A histidine on an exposed helix lay at the centre of the binding site on the target, a macro domain-containing protein from Chloroflexota. The binder was a 63-residue minibinder that met this site with two helices. All structures and binding effects described here were predicted, not measured.

Target sequence: MNVVHACLPLPGDSALEIVHGDLTEEHVGAIVNAANQHLAHGGGVAGAIVRKGGEQIQKESHAWIKQHGLAAHDRPALTGPGRLPCTCIIHAVGPVWGSGDEDAKLITALYAALDVADAQNLPSIAVPPISTGIFGFPKERAANIFLTALPHWLAVHPQSTLREIRITILDIPTLNVFLHTFHTLYPPLPA

Starting binder sequence: SIFEDFVKKQEPVIVELVEKGASDPLIRNYVRILKAFLKLYKESKEADPEIIKKVEEFLKKFS

Structure prediction before any mutation:
Amino acid sequence: MNVVHACLPLPGDSALEIVHGDLTEEHVGAIVNAANQHLAHGGGVAGAIVRKGGEQIQKESHAWIKQHGLAAHDRPALTGPGRLPCTCIIHAVGPVWGSGDEDAKLITALYAALDVADAQNLPSIAVPPISTGIFGFPKERAANIFLTALPHWLAVHPQSTLREIRITILDIPTLNVFLHTFHTLYPPLPA
Amino acid sequence: SIFEDFVKKQEPVIVELVEKGASDPLIRNYVRILKAFLKLYKESKEADPEIIKKVEEFLKKFS
């Protein structure tokens, strides 16, 4: 069962949320995959998405590559959901730690994913902590970027149909880093 | 830059909300987002003192 642990409400009934749970169980417009440039979904979040959603996701990913070339930070792919309960999957390519300009690359990847969800007129998106696994992005640094860039996108796109951004985190250590960062950035308002 | 575009786009959204009389806690959350992003911007390679100064002057209105 996916559980909301923190919420930053915004005008227009918009919100940013931190969720503990399984991304593949999210009932949202889109989920974001932690993809590589080749959309070869082998392990981690990507492997779980194909395992639970089925091989159609990988087949559509290969077709996307044949049509468009490699994915990039500013060029995510879009596929159908296979057997998953979301409407579609946005395959975002986050930076590898050590590649240079990692903060800007992560922000680019996050905005590009939200731009795709907006272009699809989706009401909601669930985003895992991309780049913080094997790609090595430090969790505390990534949390600061996620928790500033994602709600900023909502703030500057008031005309978008996108109203809900969920940061869906499976492992407890990463969840605790994001919750700590959230409460540092957005402490409770005085009564 | 992506950071500069971020800052430039958020100011008019906050001004419009104030002019419409939107609820104070929601306006405060937009201001808090800009403050959090400014901290991130100050630590970036792209940090420009003139942009920081403009954003800090804007944020004083909401102190």

In the starting model, binder helix 1 ran from target Ile107 and Tyr111 past His152 to Val156. Helix 2 lay against the target's Leu8 to Pro11 strand and its Tyr186 to Leu189 tail. Every swap below was made in the binder, on the best design so far.

The first variant combined Phe6Ala and Phe37Leu. Phe6, in helix 1, had rested against target Tyr111, Ala149 and His152, while Phe37, in helix 2, had grazed Ile107 and Thr148. Compared with the starting design, the variant showed a predicted gain in affinity, and both swaps were kept. Ala6 retained a backbone hydrogen bond to target His152, and Leu37 settled against Thr148 and His152. The smaller side chains may together have seated the helices better around the histidine.

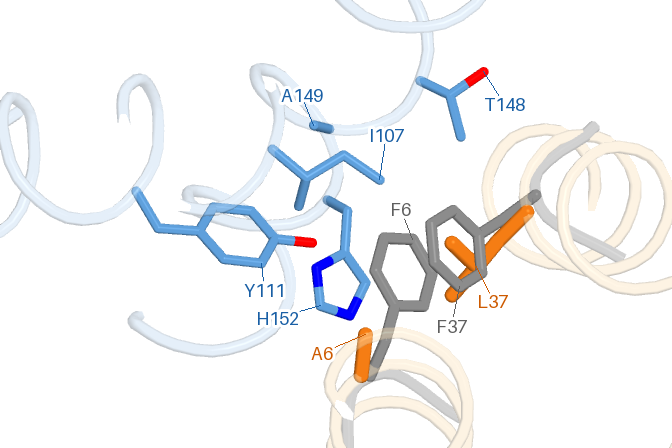
Phe6Ala and Phe37Leu near target Tyr111, Thr148 and His152, with old side chains gray, new ones orange and target residues blue. Each close-up shows one of several predicted models, with close polar atoms joined by dashes; the text counts only contacts that most of the models share.

Ile2Trp, Phe3Met and Ala6Leu altered the start of helix 1, where Ile2 had touched target Ala104, Ile107, Thr108 and Tyr111, Phe3 had met Ile107, and Ala6 had met His152. This variant was predicted to bind far less tightly than the best design so far. Leu6 reached target Tyr111, but Trp2 kept only Ile107 and Met3 had no lasting partner. The broad indole probably fitted this patch less well than isoleucine.

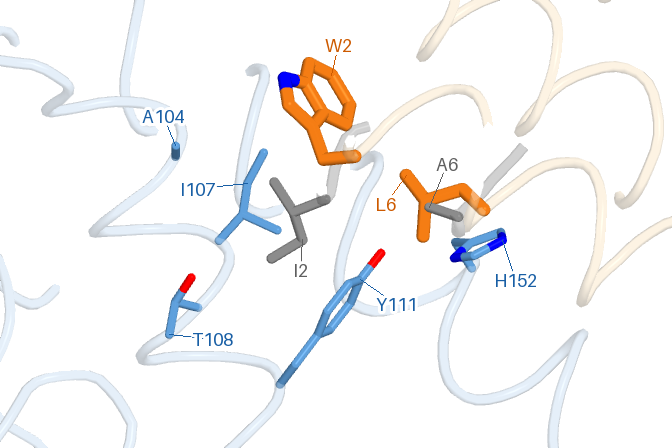
Ile2Trp and Ala6Leu beside target Ile107, Tyr111 and His152.

The next variant carried Ala6Ile, Asn29Gln and Leu40Phe. Ala6 had contacted target His152, Asn29 had touched Leu8 and hydrogen-bonded to the Pro9 backbone, and Leu40 had covered Ile145 and Thr148. The variant was expected to lose much of its affinity and was dropped. It could not be placed reliably on the target, so no contacts explained the loss, although each swap added bulk.

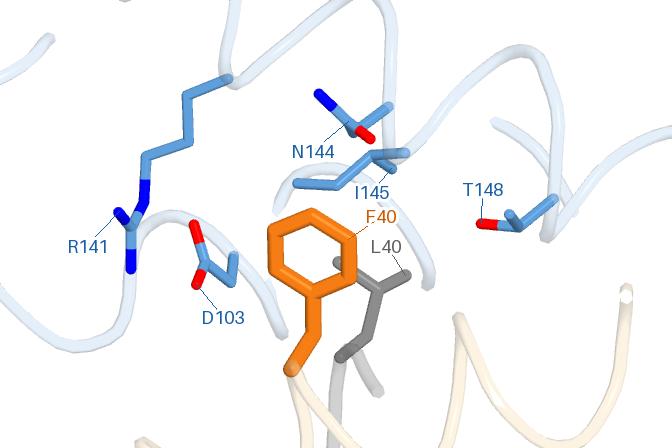
Leu40Phe with target Asn144, Ile145 and Thr148.

Lys9Trp and Val13Phe put aromatic rings on helix 1, where Lys9 had leaned on target Val156 and Val13 had brushed Ala155 and Val156. In the predictions, this binder underperformed the best design so far. Trp9 made no stable contact, and Phe13 lay on target Pro158 instead, suggesting that the rings were too large to settle against Val156.

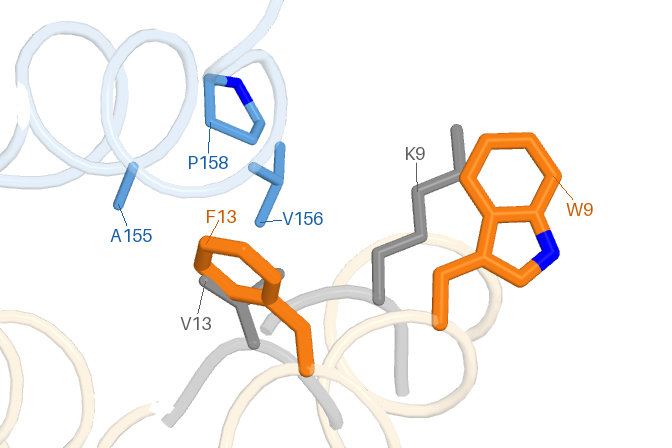
Val13Phe and Lys9Trp near target Ala155, Val156 and Pro158.

Glu19Lys in helix 1 came with Pro25Arg and Arg28Met in helix 2. Of the old residues, only Arg28 had consistently touched the target, at Leu189. With these swaps, modelled binding strengthened greatly, and all were carried forward. Arg25 and Met28 both lay against target Leu189, Lys19 stayed off the interface, and binder Leu40 lost target Ile145. Long side chains may have covered the tail leucine better, and removing proline may have altered the helix, but no swap was tested alone.

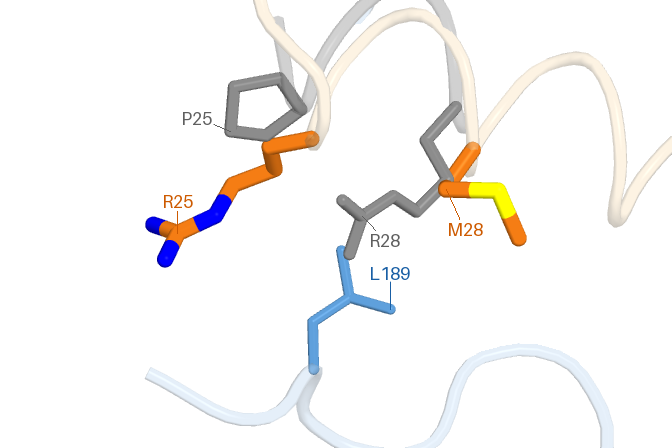
Pro25Arg and Arg28Met beside target Leu189.

Leu26Phe, Asn29Arg and Leu40Tyr followed in helix 2. Leu26 had contacted target Leu10 and Pro11, Asn29 had met Leu8 and the Pro9 backbone, and Leu40 had touched Thr148. Relative to the best design so far, the binder showed a large loss of computed affinity. Phe26 kept the same partners, Tyr40 moved to target Asp103 and Ile145, and Arg29 reached Tyr186 without bonding to Pro9. Binder Arg32 lost much of its hold on the tail, perhaps displaced by the neighbouring arginine.

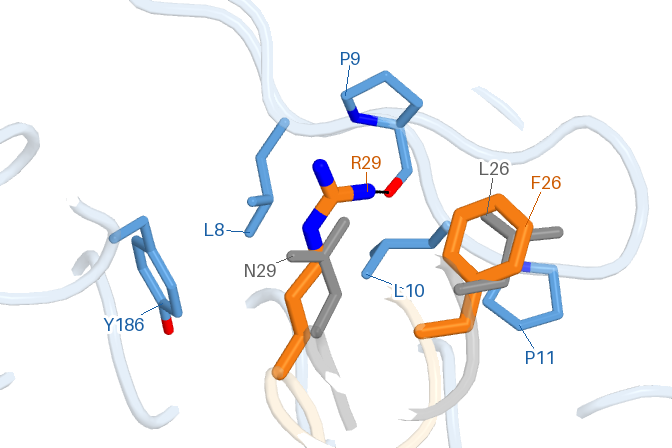
Asn29Arg and Leu26Phe with target Leu8 to Pro11 and Tyr186.

Ala6Leu, Lys9Tyr and Leu17Lys changed helix 1, where Ala6 had rested on target His152, Lys9 had skimmed His152 and Val156, and Leu17 had touched Pro11. The variant was predicted to bind much less tightly. Tyr9 met target Val156 and Lys17 kept Pro11, but Leu6 had no steady partner. Position 6 may have had little room beside the histidine, though the other swaps could also have contributed.

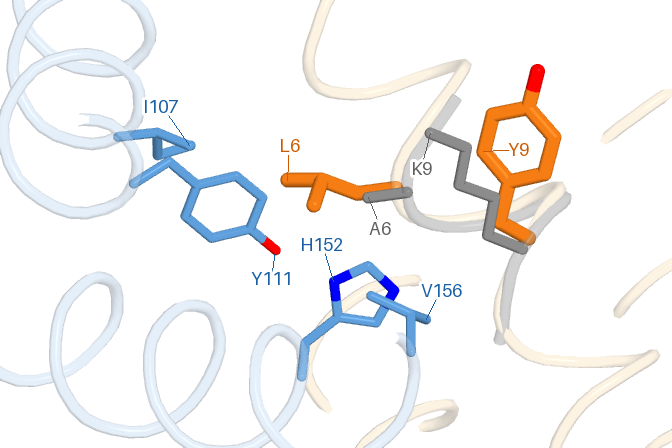
Lys9Tyr and Ala6Leu near target Tyr111, His152 and Val156.

Another variant joined Val13Ile, Tyr30Phe and Arg32Ile. Val13 had touched target Ala155 and Val156, and Tyr30 had spanned Leu10, Pro11 and Ala155. Arg32 had lain along target Tyr186, Pro187 and Leu189, hydrogen-bonding to the Pro187 backbone. The variant was expected to lose affinity sharply. Ile13 and Phe30 kept their partners, but Ile32 reached only target Leu185 and Tyr186, and binder Asn29 lost its bond to target Pro9. A short, branched residue probably covered too little of the tail.

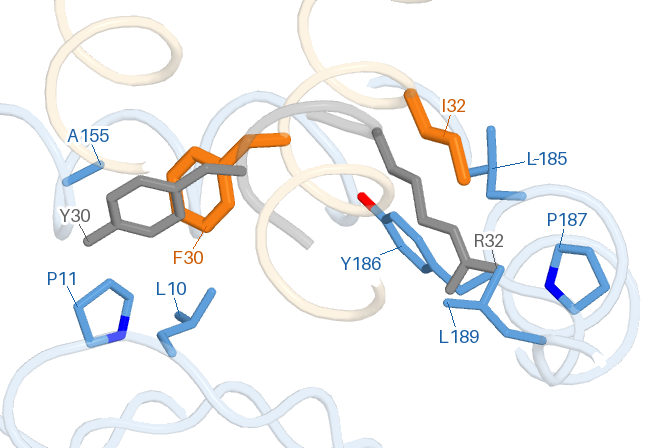
Arg32Ile and Tyr30Phe with target Pro11, Ala155, Tyr186 and Pro187.

Asn29Leu and Arg32Tyr replaced the side chains that had bonded to the target backbone at Pro9 and Pro187, respectively. As modelled, the binder fell short of the best design so far. Leu29 touched target Leu8, Leu10 and Tyr186, and Tyr32 lay on Tyr186 and Pro187. Both hydrogen bonds were gone, and the added nonpolar contact apparently did not compensate.

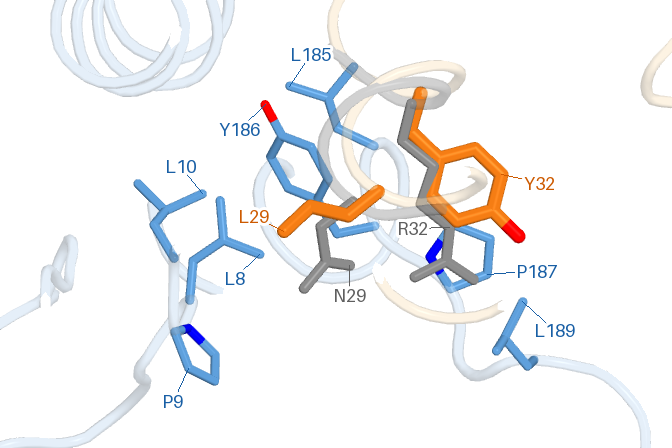
Arg32Tyr and Asn29Leu near target Leu8, Pro9, Tyr186 and Pro187.

Gln10Thr, Met28Tyr and Arg32Tyr were tried together. Gln10 had hydrogen-bonded to target His152, Met28 had touched Leu189, and Arg32 had run along the tail. With these swaps, predicted binding weakened greatly. Thr10 kept the bond, Tyr28 added target Pro190, and Tyr32 bonded to the Pro188 backbone. However, binder Ala6 and Ile33 no longer nestled against target His152, so a poorer central fit may have outweighed those additions.

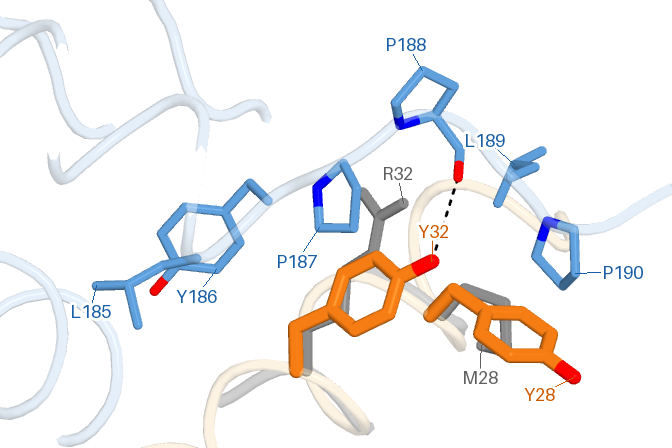
Arg32Tyr and Met28Tyr along target Leu185 to Pro190.

Lys9Pro, Leu26Asn and Arg32Leu replaced residues that had, respectively, grazed target His152 and Val156, covered Leu10 and Pro11, and held the tail. Computed binding worsened markedly. Binder Pro9 had no lasting contact, Asn26 stayed on the strand, and Leu32 kept only target Tyr186. A proline within helix 1, a polar amide on a nonpolar patch and reduced tail coverage were all plausible causes.

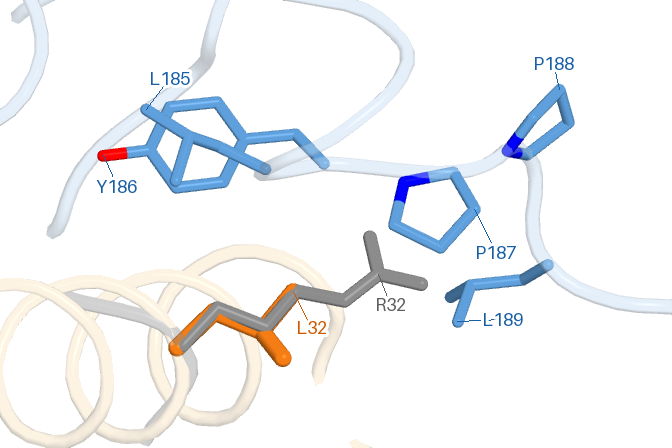
Arg32Leu beside target Tyr186, Pro187 and Leu189.

Val13Ile, Leu17Arg and Arg25Asn came next. Val13 had contacted target Ala155 and Val156, Leu17 had met Pro11, and Arg25 had met Leu189. Against the best design so far, the binder showed a predicted loss of affinity. Ile13 kept only target Val156, Arg17 left Pro11 and merely brushed Pro158, and Asn25 remained on Leu189. Looser packing at this edge may have been responsible.

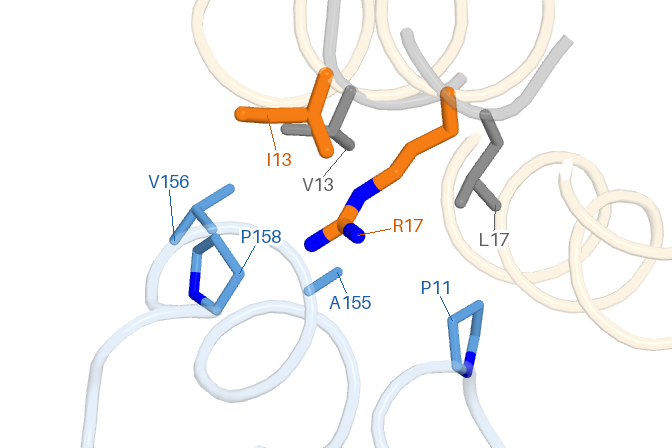
Val13Ile and Leu17Arg with target Pro11, Ala155, Val156 and Pro158.

Tyr30Leu and Ile33Val trimmed helix 2, where Tyr30 had touched target Leu10, Pro11 and Ala155, and Ile33 had sat among Pro151, His152 and Tyr186. The variant was predicted to bind about as tightly as the best design so far, which was retained. Leu30 gave up only target Leu10, and Val33 kept all its partners, suggesting that smaller nonpolar residues sufficed here.

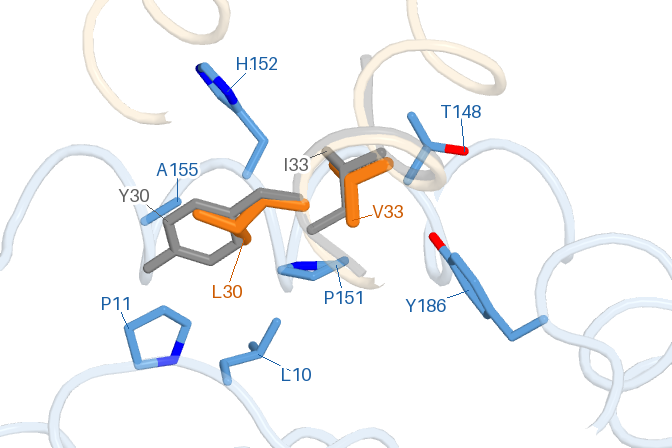
Ile33Val and Tyr30Leu near target Pro11, Pro151, His152 and Tyr186.

Lys9Ser and Gln10Ala shortened neighbours in helix 1. Lys9 had lightly touched target His152 and Val156, and Gln10 had hydrogen-bonded to His152. The variant was expected to lose a great deal of affinity. Ala10 scarcely reached target His152, although Ser9 and the Ala6 backbone formed hydrogen bonds to it. These were probably poor substitutes for the glutamine's longer amide side chain.

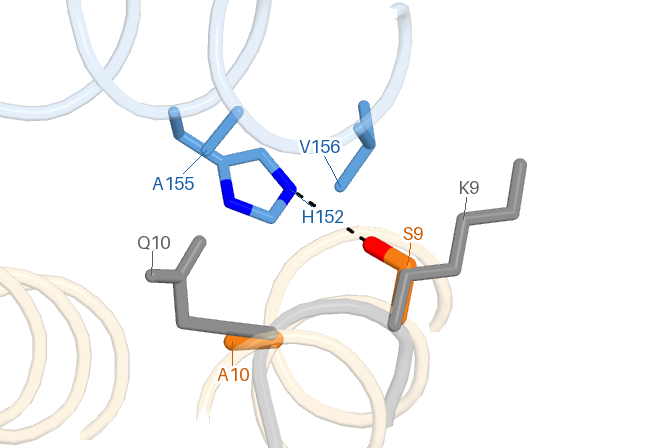
Lys9Ser and Gln10Ala beside target His152, Ala155 and Val156.

Phe3Leu, Arg32Tyr and Glu46Asp were then combined. Phe3 had touched target Asp103, Ala104 and Ile107, Arg32 had held the tail, and Glu46, in a loop, had no regular partner. In the predictions, this binder outperformed the best design so far and replaced it. Leu3 kept target Ile107, Tyr32 lay on Tyr186 and Pro187, and binder Lys45 gained a salt bridge to target Asp101. Binder Leu40 also regained target Ile145. These new contacts may explain the gain, which could not be assigned to Arg32Tyr, a swap also present in earlier losses.

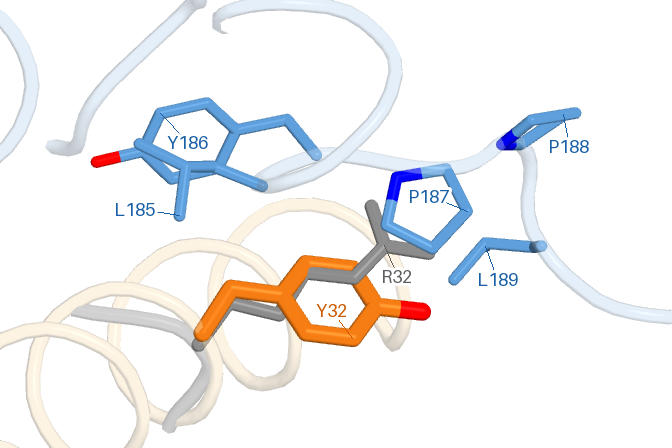
Arg32Tyr with target Tyr186, Pro187 and Leu189.

Leu17Ala, Tyr32Arg and Ala36Gly replaced residues that had rested, respectively, on target Pro11, on Tyr186 and Pro187, and on Thr148. Predicted binding held roughly level, and the swaps were not adopted. Ala17 lost contact and Gly36 only grazed target Thr148 and Leu185, while Arg32 restored the hydrogen bond to the Pro187 backbone. The gain and losses may have cancelled.

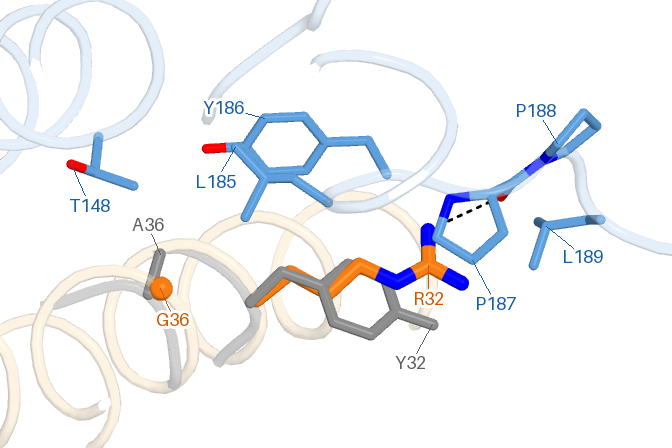
Tyr32Arg and Ala36Gly near target Thr148, Tyr186 and Pro187.

Ala36Leu, Leu37Gln and Leu40Thr altered the helix 2 residues surrounding target Thr148, with Leu37 also having touched target His152 and Leu40 target Ile145. Compared with the best design so far, the binder showed a large predicted loss of affinity. No dependable bound arrangement emerged, so crowding at position 36 and added polarity on a largely nonpolar face remained conjectures.

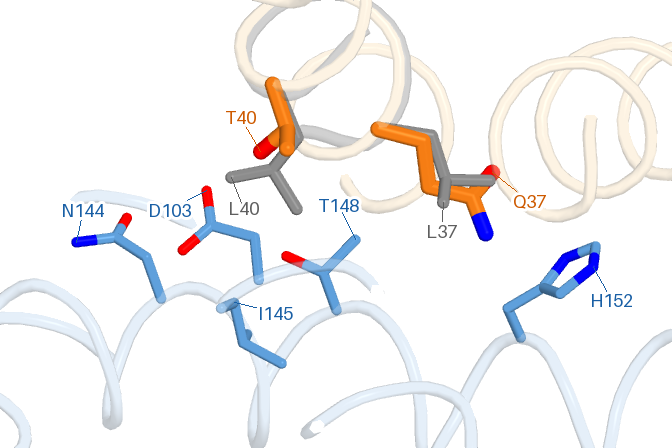
Leu37Gln and Leu40Thr, laid onto the earlier design's pose, with target Ile145, Thr148 and His152.

The best design overall carried Phe3Leu, Phe6Ala, Glu19Lys, Pro25Arg, Arg28Met, Arg32Tyr, Phe37Leu and Glu46Asp. It was predicted to bind far better than the starting design, with a confidently modelled interface.

Final binder sequence: SILEDAVKKQEPVIVELVKKGASDRLIMNYVYILKALLKLYKESKDADPEIIKKVEEFLKKFS

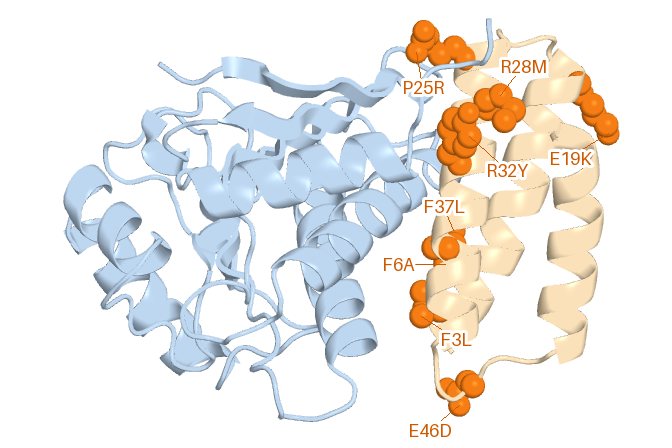
The whole final complex, with the target pale blue, the binder pale orange and side chains differing from the start as orange spheres.

Because swaps always came in groups, preferences at single positions were inferences. Around target His152 and Thr148, the predictions favored a small Ala6, a hydrogen-bonding Gln10 and aliphatic residues at binder positions 33, 36, 37 and 40. Binder Ile2 and Leu3 suited the patch at target Ile107, and Val13 suited target Ala155. Along the target strand, they favored nonpolar packing from binder positions 26 and 30, with Asn29 bonding to the target's Pro9 backbone. Near the tail, they favored binder Arg25 and Met28, and either tyrosine or arginine at 32, each able to span target Tyr186 and Pro187. Binder Lys45 supplied a peripheral salt bridge to target Asp101. The predictions disfavored variants with larger residues at binder positions 2, 6 or 13, a positive charge at 17, or leucine or isoleucine at 32, as well as every variant that replaced Lys9, Gln10, Leu26, Asn29 or Leu40.